# Reading a minibinder interface, one mutant at a time

The surface our binder covers is mostly helical. It combines a stretch near the target's N-terminus with a longer one toward its C-terminus, and it mixes aromatic and aliphatic side chains with charged ones. The target is a polymerase beta nucleotidyltransferase domain-containing protein from Thermoproteaceae, and the minibinder has 91 residues.

Target sequence: MVNDLAEVAKIRGCDEYCLNIASRLRVLILRKYQDKFRLVTLFGSLVRGRFTQLSDIDIGVEVGNPENLVYVLPPFIIDAAMELGVVEDKIDVVVLNVGDLPIGLRFDAVVRGVPIYISDWDEYVREFVKVFSEYADFQVFNRVNRLGERYLGALRRIAYG

Starting binder: MKKKRLEKLFEELFDIFKYIFKRYDGDPDDDQLEEAREILVALFNGDLPNEEVLKKFAKQSDFREIFQDLVESIAIFKVLGDDDEDEDEDD

The predicted pose of the binder on its target:
Amino acid sequence: MVNDLAEVAKIRGCDEYCLNIASRLRVLILRKYQDKFRLVTLFGSLVRGRFTQLSDIDIGVEVGNPENLVYVLPPFIIDAAMELGVVEDKIDVVVLNVGDLPIGLRFDAVVRGVPIYISDWDEYVREFVKVFSEYADFQVFNRVNRLGERYLGALRRIAYG
Amino acid sequence: MKKKRLEKLFEELFDIFKYIFKRYDGDPDDDQLEEAREILVALFNGDLPNEEVLKKFAKQSDFREIFQDLVESIAIFKVLGDDDEDEDEDD
């Protein structure tokens, strides 16, 4: 269990500071939030290694009951901030299974993130495949559009020197 | 049986890769398909992927980051699947 988190973090490039945060949040979730979240990931600059004093700690969550968000998220943010010794403004929670999120954000949280809590493996796998597929489609679409933009950019360079 | 579910997951990810490749570069030939499958099989078996095969696919710049994401994700599923699959049967 602890070794699994360390191995996953290492694969994602999560350093010792990132792993410490992930470990502390996992303990908090297992203690108080098991029945509230279906998936919790750590993502963003903390995982990618560009974390600064100005950066937020980005946490992705899938909630079991979205109608209870107002009762779950504020206490979780307070608890996480206290556990980590940071002000609440440093904790940025993204709800992955409510509303419309840009696919890049969902991909960063679900695929590129460090999963620190998973309540149902089959649900996690289904979400992962869905998000990866949608991101792959988006990247194909962007490539087609960027080829058009690069072509126009090249023509402008030739024309203006 | 838990490994059977992991194999099906990895094949779904391989199908996504084939879909992207087809859309960008046309139908992959048999050698390209076999090389991509070789990477998936190595990761599923807990072996290191062949680095020359990885470099060959990474030459396609549009796929380099996505391919790296896939490789890392398969490694993570191997780590988590070995532990969590025994614990997730609530039915």

Every structure and binding effect here comes from computation, not from measurement. Each mutant is compared with the parent sequence, meaning the best design so far. Replaced residues belong to the binder, and the residues they touch belong to the target.

## 1. Ile76→Gln

Ile76, in the binder's fourth helix, rests against target Val8, Ile11 and Arg12. Is it true that glutamine would leave predicted binding unaffected?

Result: No, predicted binding rises, and this mutant becomes the parent sequence. Gln76 touches Val8 and Pro115 and hydrogen-bonds to Arg12 and Tyr124. Its amide probably satisfies polar groups that isoleucine cannot.

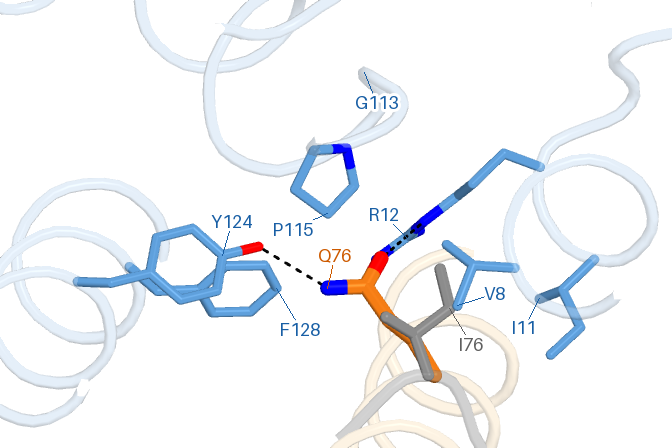
Ile76→Gln near target Val8, Arg12 and Tyr124, with the old side chain gray, the new one orange and target residues blue. Here and below, any dashes link polar atoms that lie close in one sampled model; the discussion ignores those that don't recur across predictions.

## 2. Ile20→Phe, Leu80→Gln, Asp84→Arg

Ile20, in the first helix, touches target Ala136. Leu80, in the fourth, touches Val8 and Trp121, while loop residue Asp84 has no steady partner. Where does this mutant land relative to the parent sequence?

Result: Far below it in predicted binding. No reliable bound arrangement emerges, and this mutant alone cannot tell us which replacement is responsible.

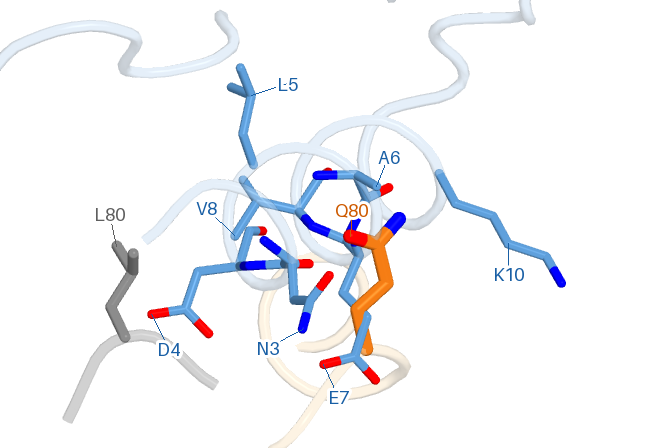
Leu80→Gln, laid onto the parent's pose, near target Asp4, Glu7 and Val8.

## 3. Ala36→Gln, Gly81→Phe

Neither Ala36, in the second helix, nor Gly81, in the fourth, makes steady contact with the target. Is predicted binding diminished in this mutant?

Result: No, it is about the same, and the parent stays. Phe81 reaches target Trp121 and Gln36 finds no partner, while binder Tyr24 loses touch with Val140. An added aromatic contact need not bring a net gain.

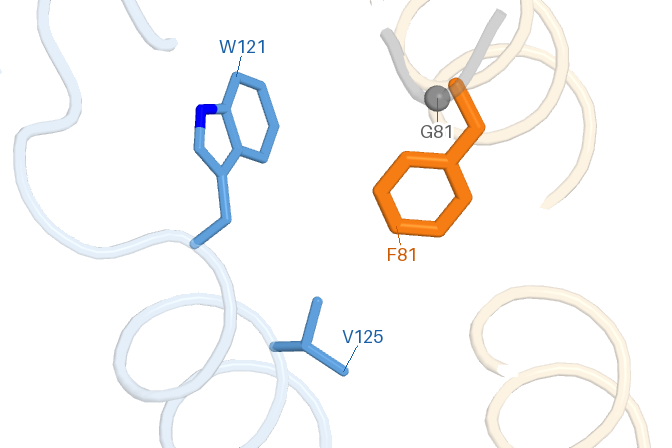
Gly81→Phe beside target Trp121 and Val125.

## 4. Ile20→Tyr, Asp84→Gln

We return to Ile20, against target Ala136, and the unengaged Asp84. Do these replacements improve complementarity at the interface?

Result: No, computed binding is essentially unchanged, so neither is kept. Tyr20 reaches Gln139 as well as Ala136, Gln84 grazes Met1 and Trp121, and binder Tyr24 again loses Val140. There seems to be room for a ring at position 20 in this parent.

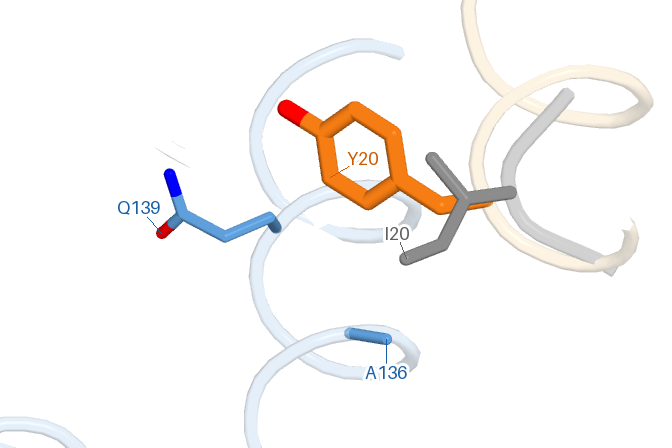
Ile20→Tyr beside target Ala136 and Gln139.

## 5. Leu80→Gln

Leu80 lies against target Val8 and Trp121. Is it true that this replacement alone would leave predicted binding unaffected?

Result: No, predicted binding drops sharply, with no dependable pose, which suffices to account for mutant 2. Unlike position 76, this greasy site probably offers an amide nothing to repay the loss of water.

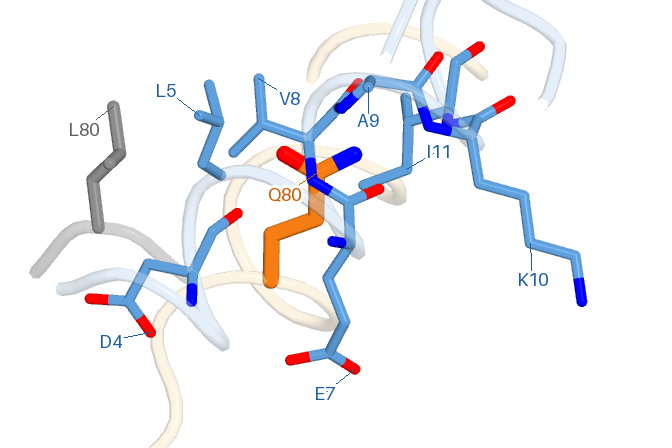
Leu80→Gln, laid onto the parent's pose, near target Asp4, Val8 and Ile11.

## 6. Asp84→Arg

Now we reverse only the charge of Asp84, which has no steady target contact. Where does the mutant land?

Result: On par with the parent in predicted binding, and it is not kept. Arg84 leans on target Trp121, but this position appears too peripheral for its charge to matter much.

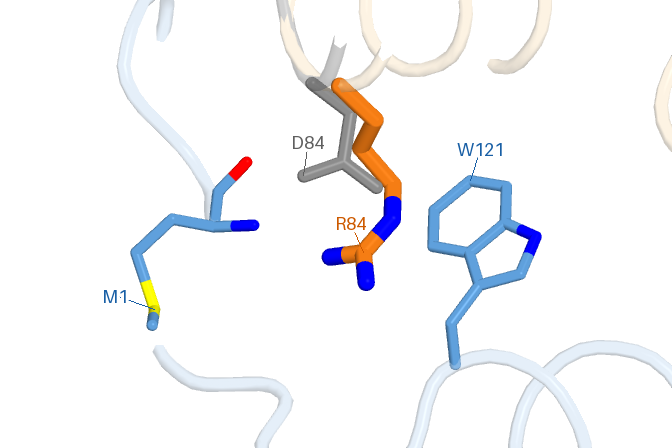
Asp84→Arg near target Met1 and Trp121.

## 7. Asp62→Gln, Ile66→Asn, Val79→Arg

Loop residue Asp62 forms salt bridges with target Arg143 and Arg146. In the fourth helix, Ile66 touches Phe132, Tyr135, Ala136 and Gln139, and Val79 touches Asp4, Glu7 and Val8. Is predicted binding diminished?

Result: Yes, greatly, and the parent stays. The binder has no trustworthy placement. Lost charge pairing, lost hydrophobic packing or a bulky arginine could each contribute.

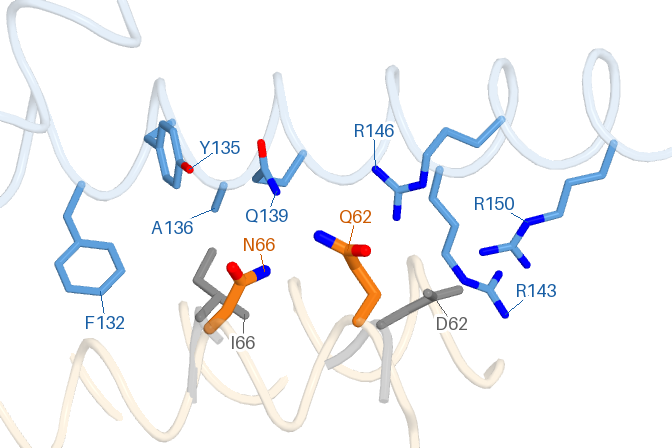
Ile66→Asn and Asp62→Gln, laid onto the parent's pose, near target Phe132, Tyr135, Arg143 and Arg146.

## 8. Tyr24→Gln, Asp69→Glu

Loop residue Tyr24 lies against target Val140 and Arg143, with a backbone hydrogen bond to the latter. Asp69, in the fourth helix, pairs with Arg48 and Arg112 and touches Phe107. Does complementarity improve?

Result: No, computed binding worsens, and the parent stays. Glu69 keeps the aspartate's partners and adds Arg12 and Phe132, while Gln24 only brushes Arg143. The lost ring or the longer acid may be responsible; an extra salt bridge is no guarantee of gain.

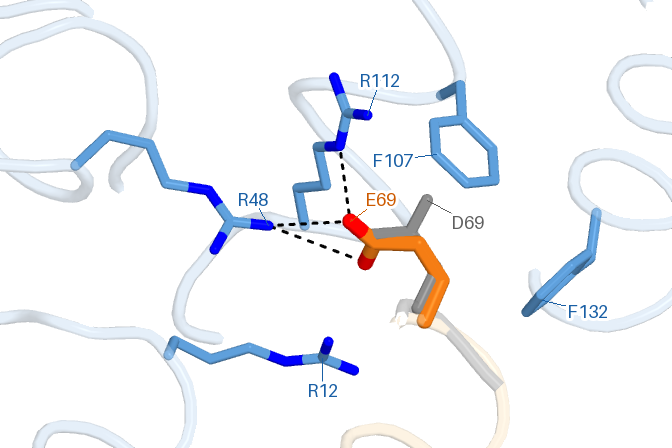
Asp69→Glu among target Arg12, Arg48, Phe107, Arg112 and Phe132.

## 9. Arg5→Asn, Ala75→Ile, Asp91→Glu

Arg5, in the first helix, pairs with target Asp122. Ala75, in the fourth, touches Ile11, and terminal Asp91 has no steady partner. Is it true that these replacements would leave predicted binding unaffected?

Result: Yes, essentially unaffected, and none is kept. Asn5 gives up the salt bridge, Ile75 still touches Ile11, and Glu91 stays free. That bridge may be worth little, unless the larger Ile75 offsets its loss.

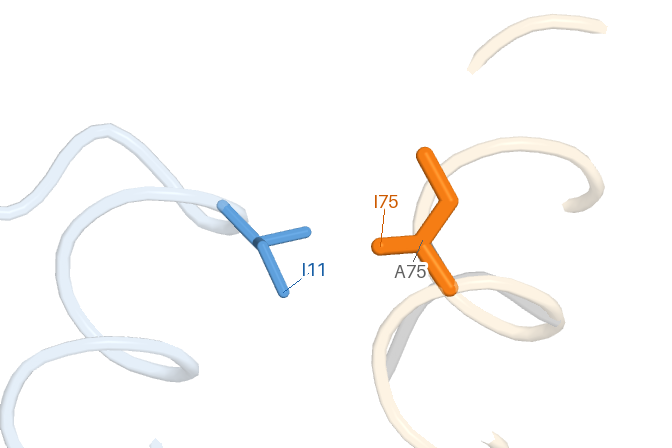
Ala75→Ile beside target Ile11.

## 10. Asn50→Arg, Glu72→Leu

Asn50, in the third helix, has no steady target contact. Glu72, in the fourth, touches Ile11 and forms salt bridges with Arg12 and Arg48. Where does this mutant land?

Result: Far above the parent in predicted binding, and it becomes the new parent sequence. Arg50 and Leu72 both pack against Ile11. Elsewhere, binder Tyr19 gains target Val140 and binder Phe63 gains Arg143, while Gln76 loses Pro115. Covering Ile11 plausibly outweighs the lost salt bridges, though neither replacement can take the credit alone.

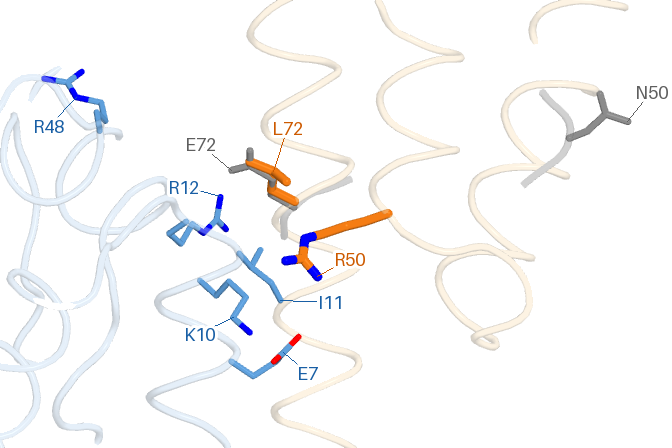
Glu72→Leu and Asn50→Arg near target Ile11, Arg12 and Arg48.

## 11. Ile16→Ser, Asp69→Phe, Gln76→Tyr

Ile16, in the first helix, rests on target Phe132 and Ser133. Asp69 touches Phe107 and pairs with Arg112, while Gln76 touches Val8 and hydrogen-bonds to Arg12 and Tyr124. Is predicted binding diminished?

Result: Yes, severely, and the parent stays. No convincing complex forms in the model. Shrinking a hydrophobic side chain and putting rings into polar sites are all plausible causes.

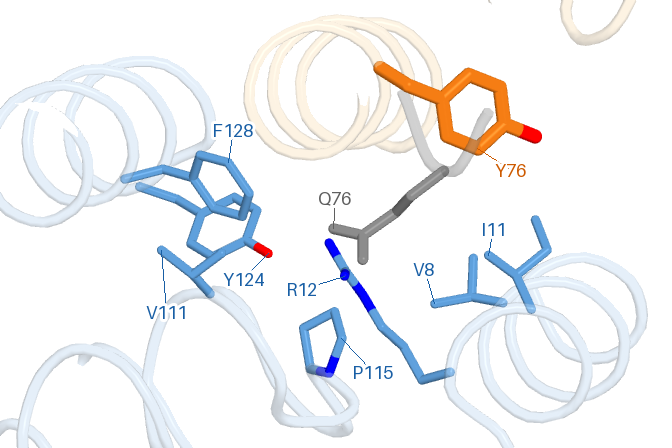
Gln76→Tyr, laid onto the parent's pose, near target Val8, Arg12 and Tyr124.

## 12. Ser73→Gln

Ser73, in the fourth helix, hydrogen-bonds to target Arg12 and sits against Phe128. Does glutamine improve complementarity?

Result: No, computed binding is far worse, with no reliable pose, so serine stays. Glutamine can also form hydrogen bonds, which points to size as the likely problem in a tight space.

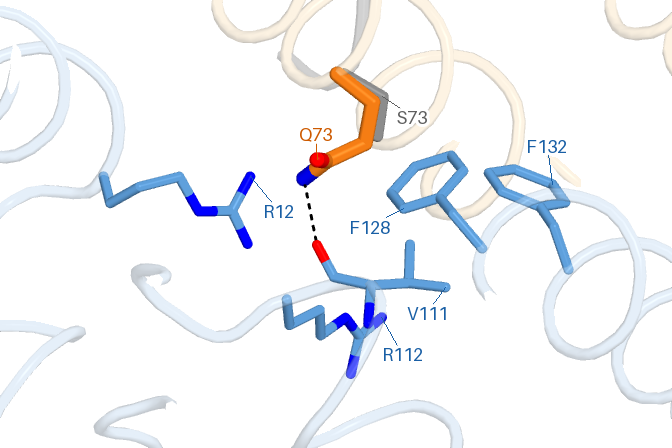
Ser73→Gln near target Arg12, Phe128 and Phe132.

## 13. Asp69→Met, Val79→Asn

Asp69 meets target Phe107 and Arg112, and Val79 meets Asp4, Glu7 and Val8. Is it true that these replacements would leave predicted binding unaffected?

Result: No, predicted binding falls steeply, the placement becomes uncertain, and the parent stays. As in mutant 11, the acid facing Arg112 is gone; as in mutant 7, position 79 turns polar. Either could explain the drop.

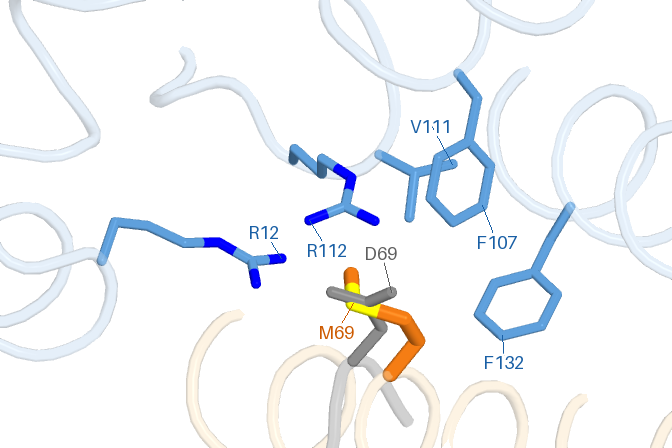
Asp69→Met near target Arg12, Phe107 and Arg112.

## 14. Leu72→Gln, Phe77→Met, Leu80→Ser

Along the fourth helix, Leu72 covers target Ile11, Phe77 nestles against Trp121, Tyr124 and Phe128, and Leu80 touches Val8 and Trp121. Where does this mutant land?

Result: Far below the parent in predicted binding, with no dependable pose, and it is set aside. Mutant 5 makes a polar residue at 80 suspect, but losing the ring at 77 or the leucine at 72 may also hurt.

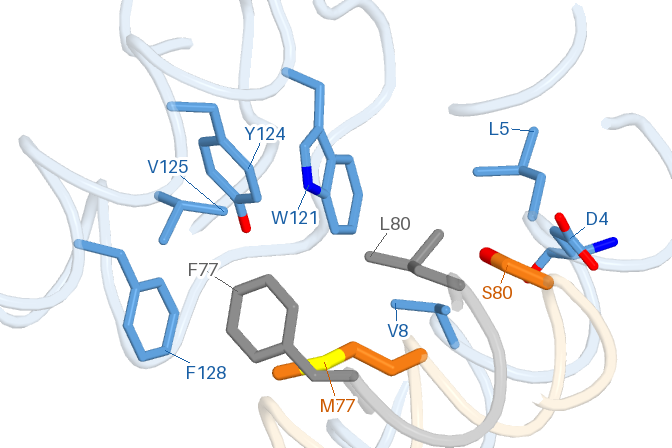
Phe77→Met and Leu80→Ser, laid onto the parent's pose, near target Val8, Trp121, Tyr124 and Phe128.

## 15. Tyr19→Ser, Tyr24→Thr, Leu70→Ile

Tyr19, in the first helix, touches target Ala136 and Val140 and hydrogen-bonds to Asp137. Tyr24 also touches Val140, and Leu70, in the fourth helix, touches Phe132. Is predicted binding diminished?

Result: No, it is enhanced, and this becomes the parent sequence. Ser19 and Thr24 make no steady contact, while Ile70 keeps Phe132. Binder Asp69 gains Phe132, and binder Ile66 trades Phe132 and Ala136 for Gln139. These contacts do not readily explain the improvement.

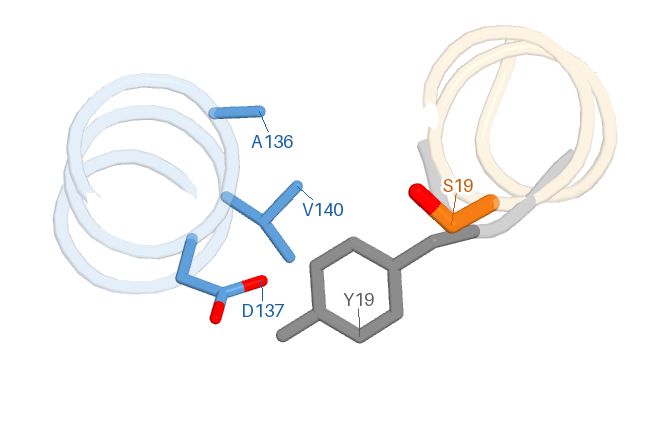
Tyr19→Ser near target Ala136, Asp137 and Val140.

## 16. Ile20→Phe, Ile70→Met

Ile20 sits against target Ala136, and Ile70 against Phe132. Does complementarity improve with these replacements?

Result: No, computed binding worsens greatly, and the parent stays. Phe20 spreads over Ala136, Gln139 and Val140, but Met70 only grazes Phe132. Binder Arg23 and Thr24 gain contacts, while binder Leu9, Phe63 and Ile66 lose some. Since mutant 4 tolerated a ring at 20, Met70 is the likelier cause, although that was a different parent.

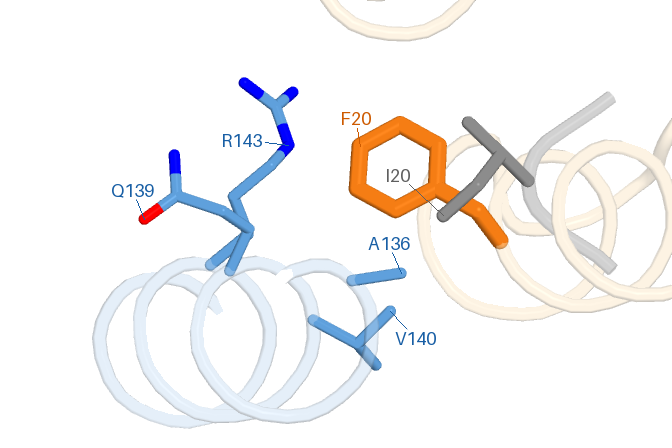
Ile20→Phe beside target Ala136, Gln139, Val140 and Arg143.

## 17. Leu9→Ala, Ile70→Tyr

Leu9, in the first helix, rests on target Val125, and Ile70 on Phe132. Is it true that these replacements would leave predicted binding unaffected?

Result: No, predicted binding drops sharply, and the parent stays. Ala9 scarcely reaches Val125 and Val129, while Tyr70 still touches Phe132. A gap at 9, crowding at 70, or both could be responsible.

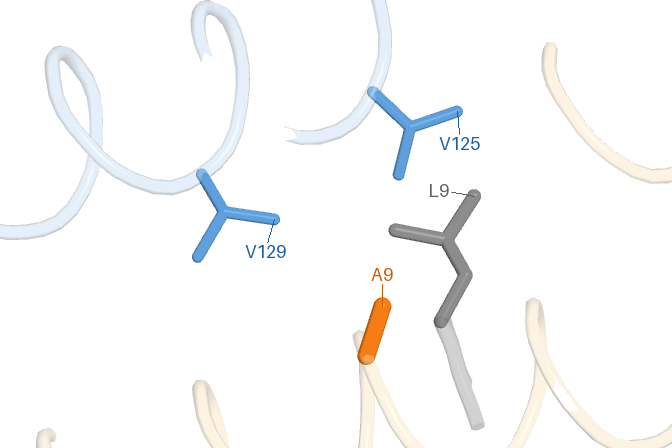
Leu9→Ala near target Val125 and Val129.

## What this target wants from a binder

The best design is mutant 15, which carries Tyr19→Ser, Tyr24→Thr, Asn50→Arg, Leu70→Ile, Glu72→Leu and Ile76→Gln. Its predicted binding is far better than the starting binder's, and its interface is modelled with confidence.

Final binder: MKKKRLEKLFEELFDIFKSIFKRTDGDPDDDQLEEAREILVALFNGDLPREEVLKKFAKQSDFREIFQDIVLSIAQFKVLGDDDEDEDEDD

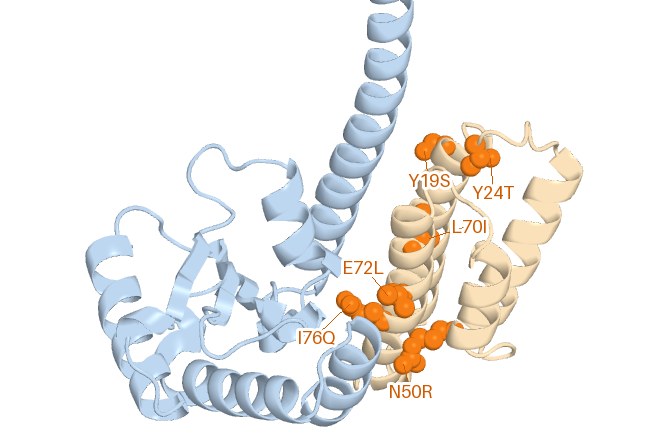
The final complex, with the target pale blue, the binder pale orange and side chains that differ from the start as orange spheres.

The predictions favor an interface carried by the binder's fourth helix and supported by its first. Single replacements give the firmest lessons: hydrophobic Leu80 against target Val8 and Trp121, small Ser73 between Arg12 and Phe128, and Gln76 hydrogen-bonded to Arg12 and Tyr124.

With less certainty, because the replacements came in groups, they favor Leu72 and Arg50 over target Ile11, aromatic Phe77 among Trp121, Tyr124 and Phe128, and a branched aliphatic residue at 70 against Phe132. They also favor keeping binder positions 9, 16, 66 and 79 hydrophobic, and keeping aspartates at 62 and 69 opposite target Arg143 and Arg112.

The changes to avoid are a polar residue at 80, a long side chain at 73 and, probably, loss of the acid at 69. Added contacts at the rim, as at binder positions 81 and 84, bring no evident predicted gain.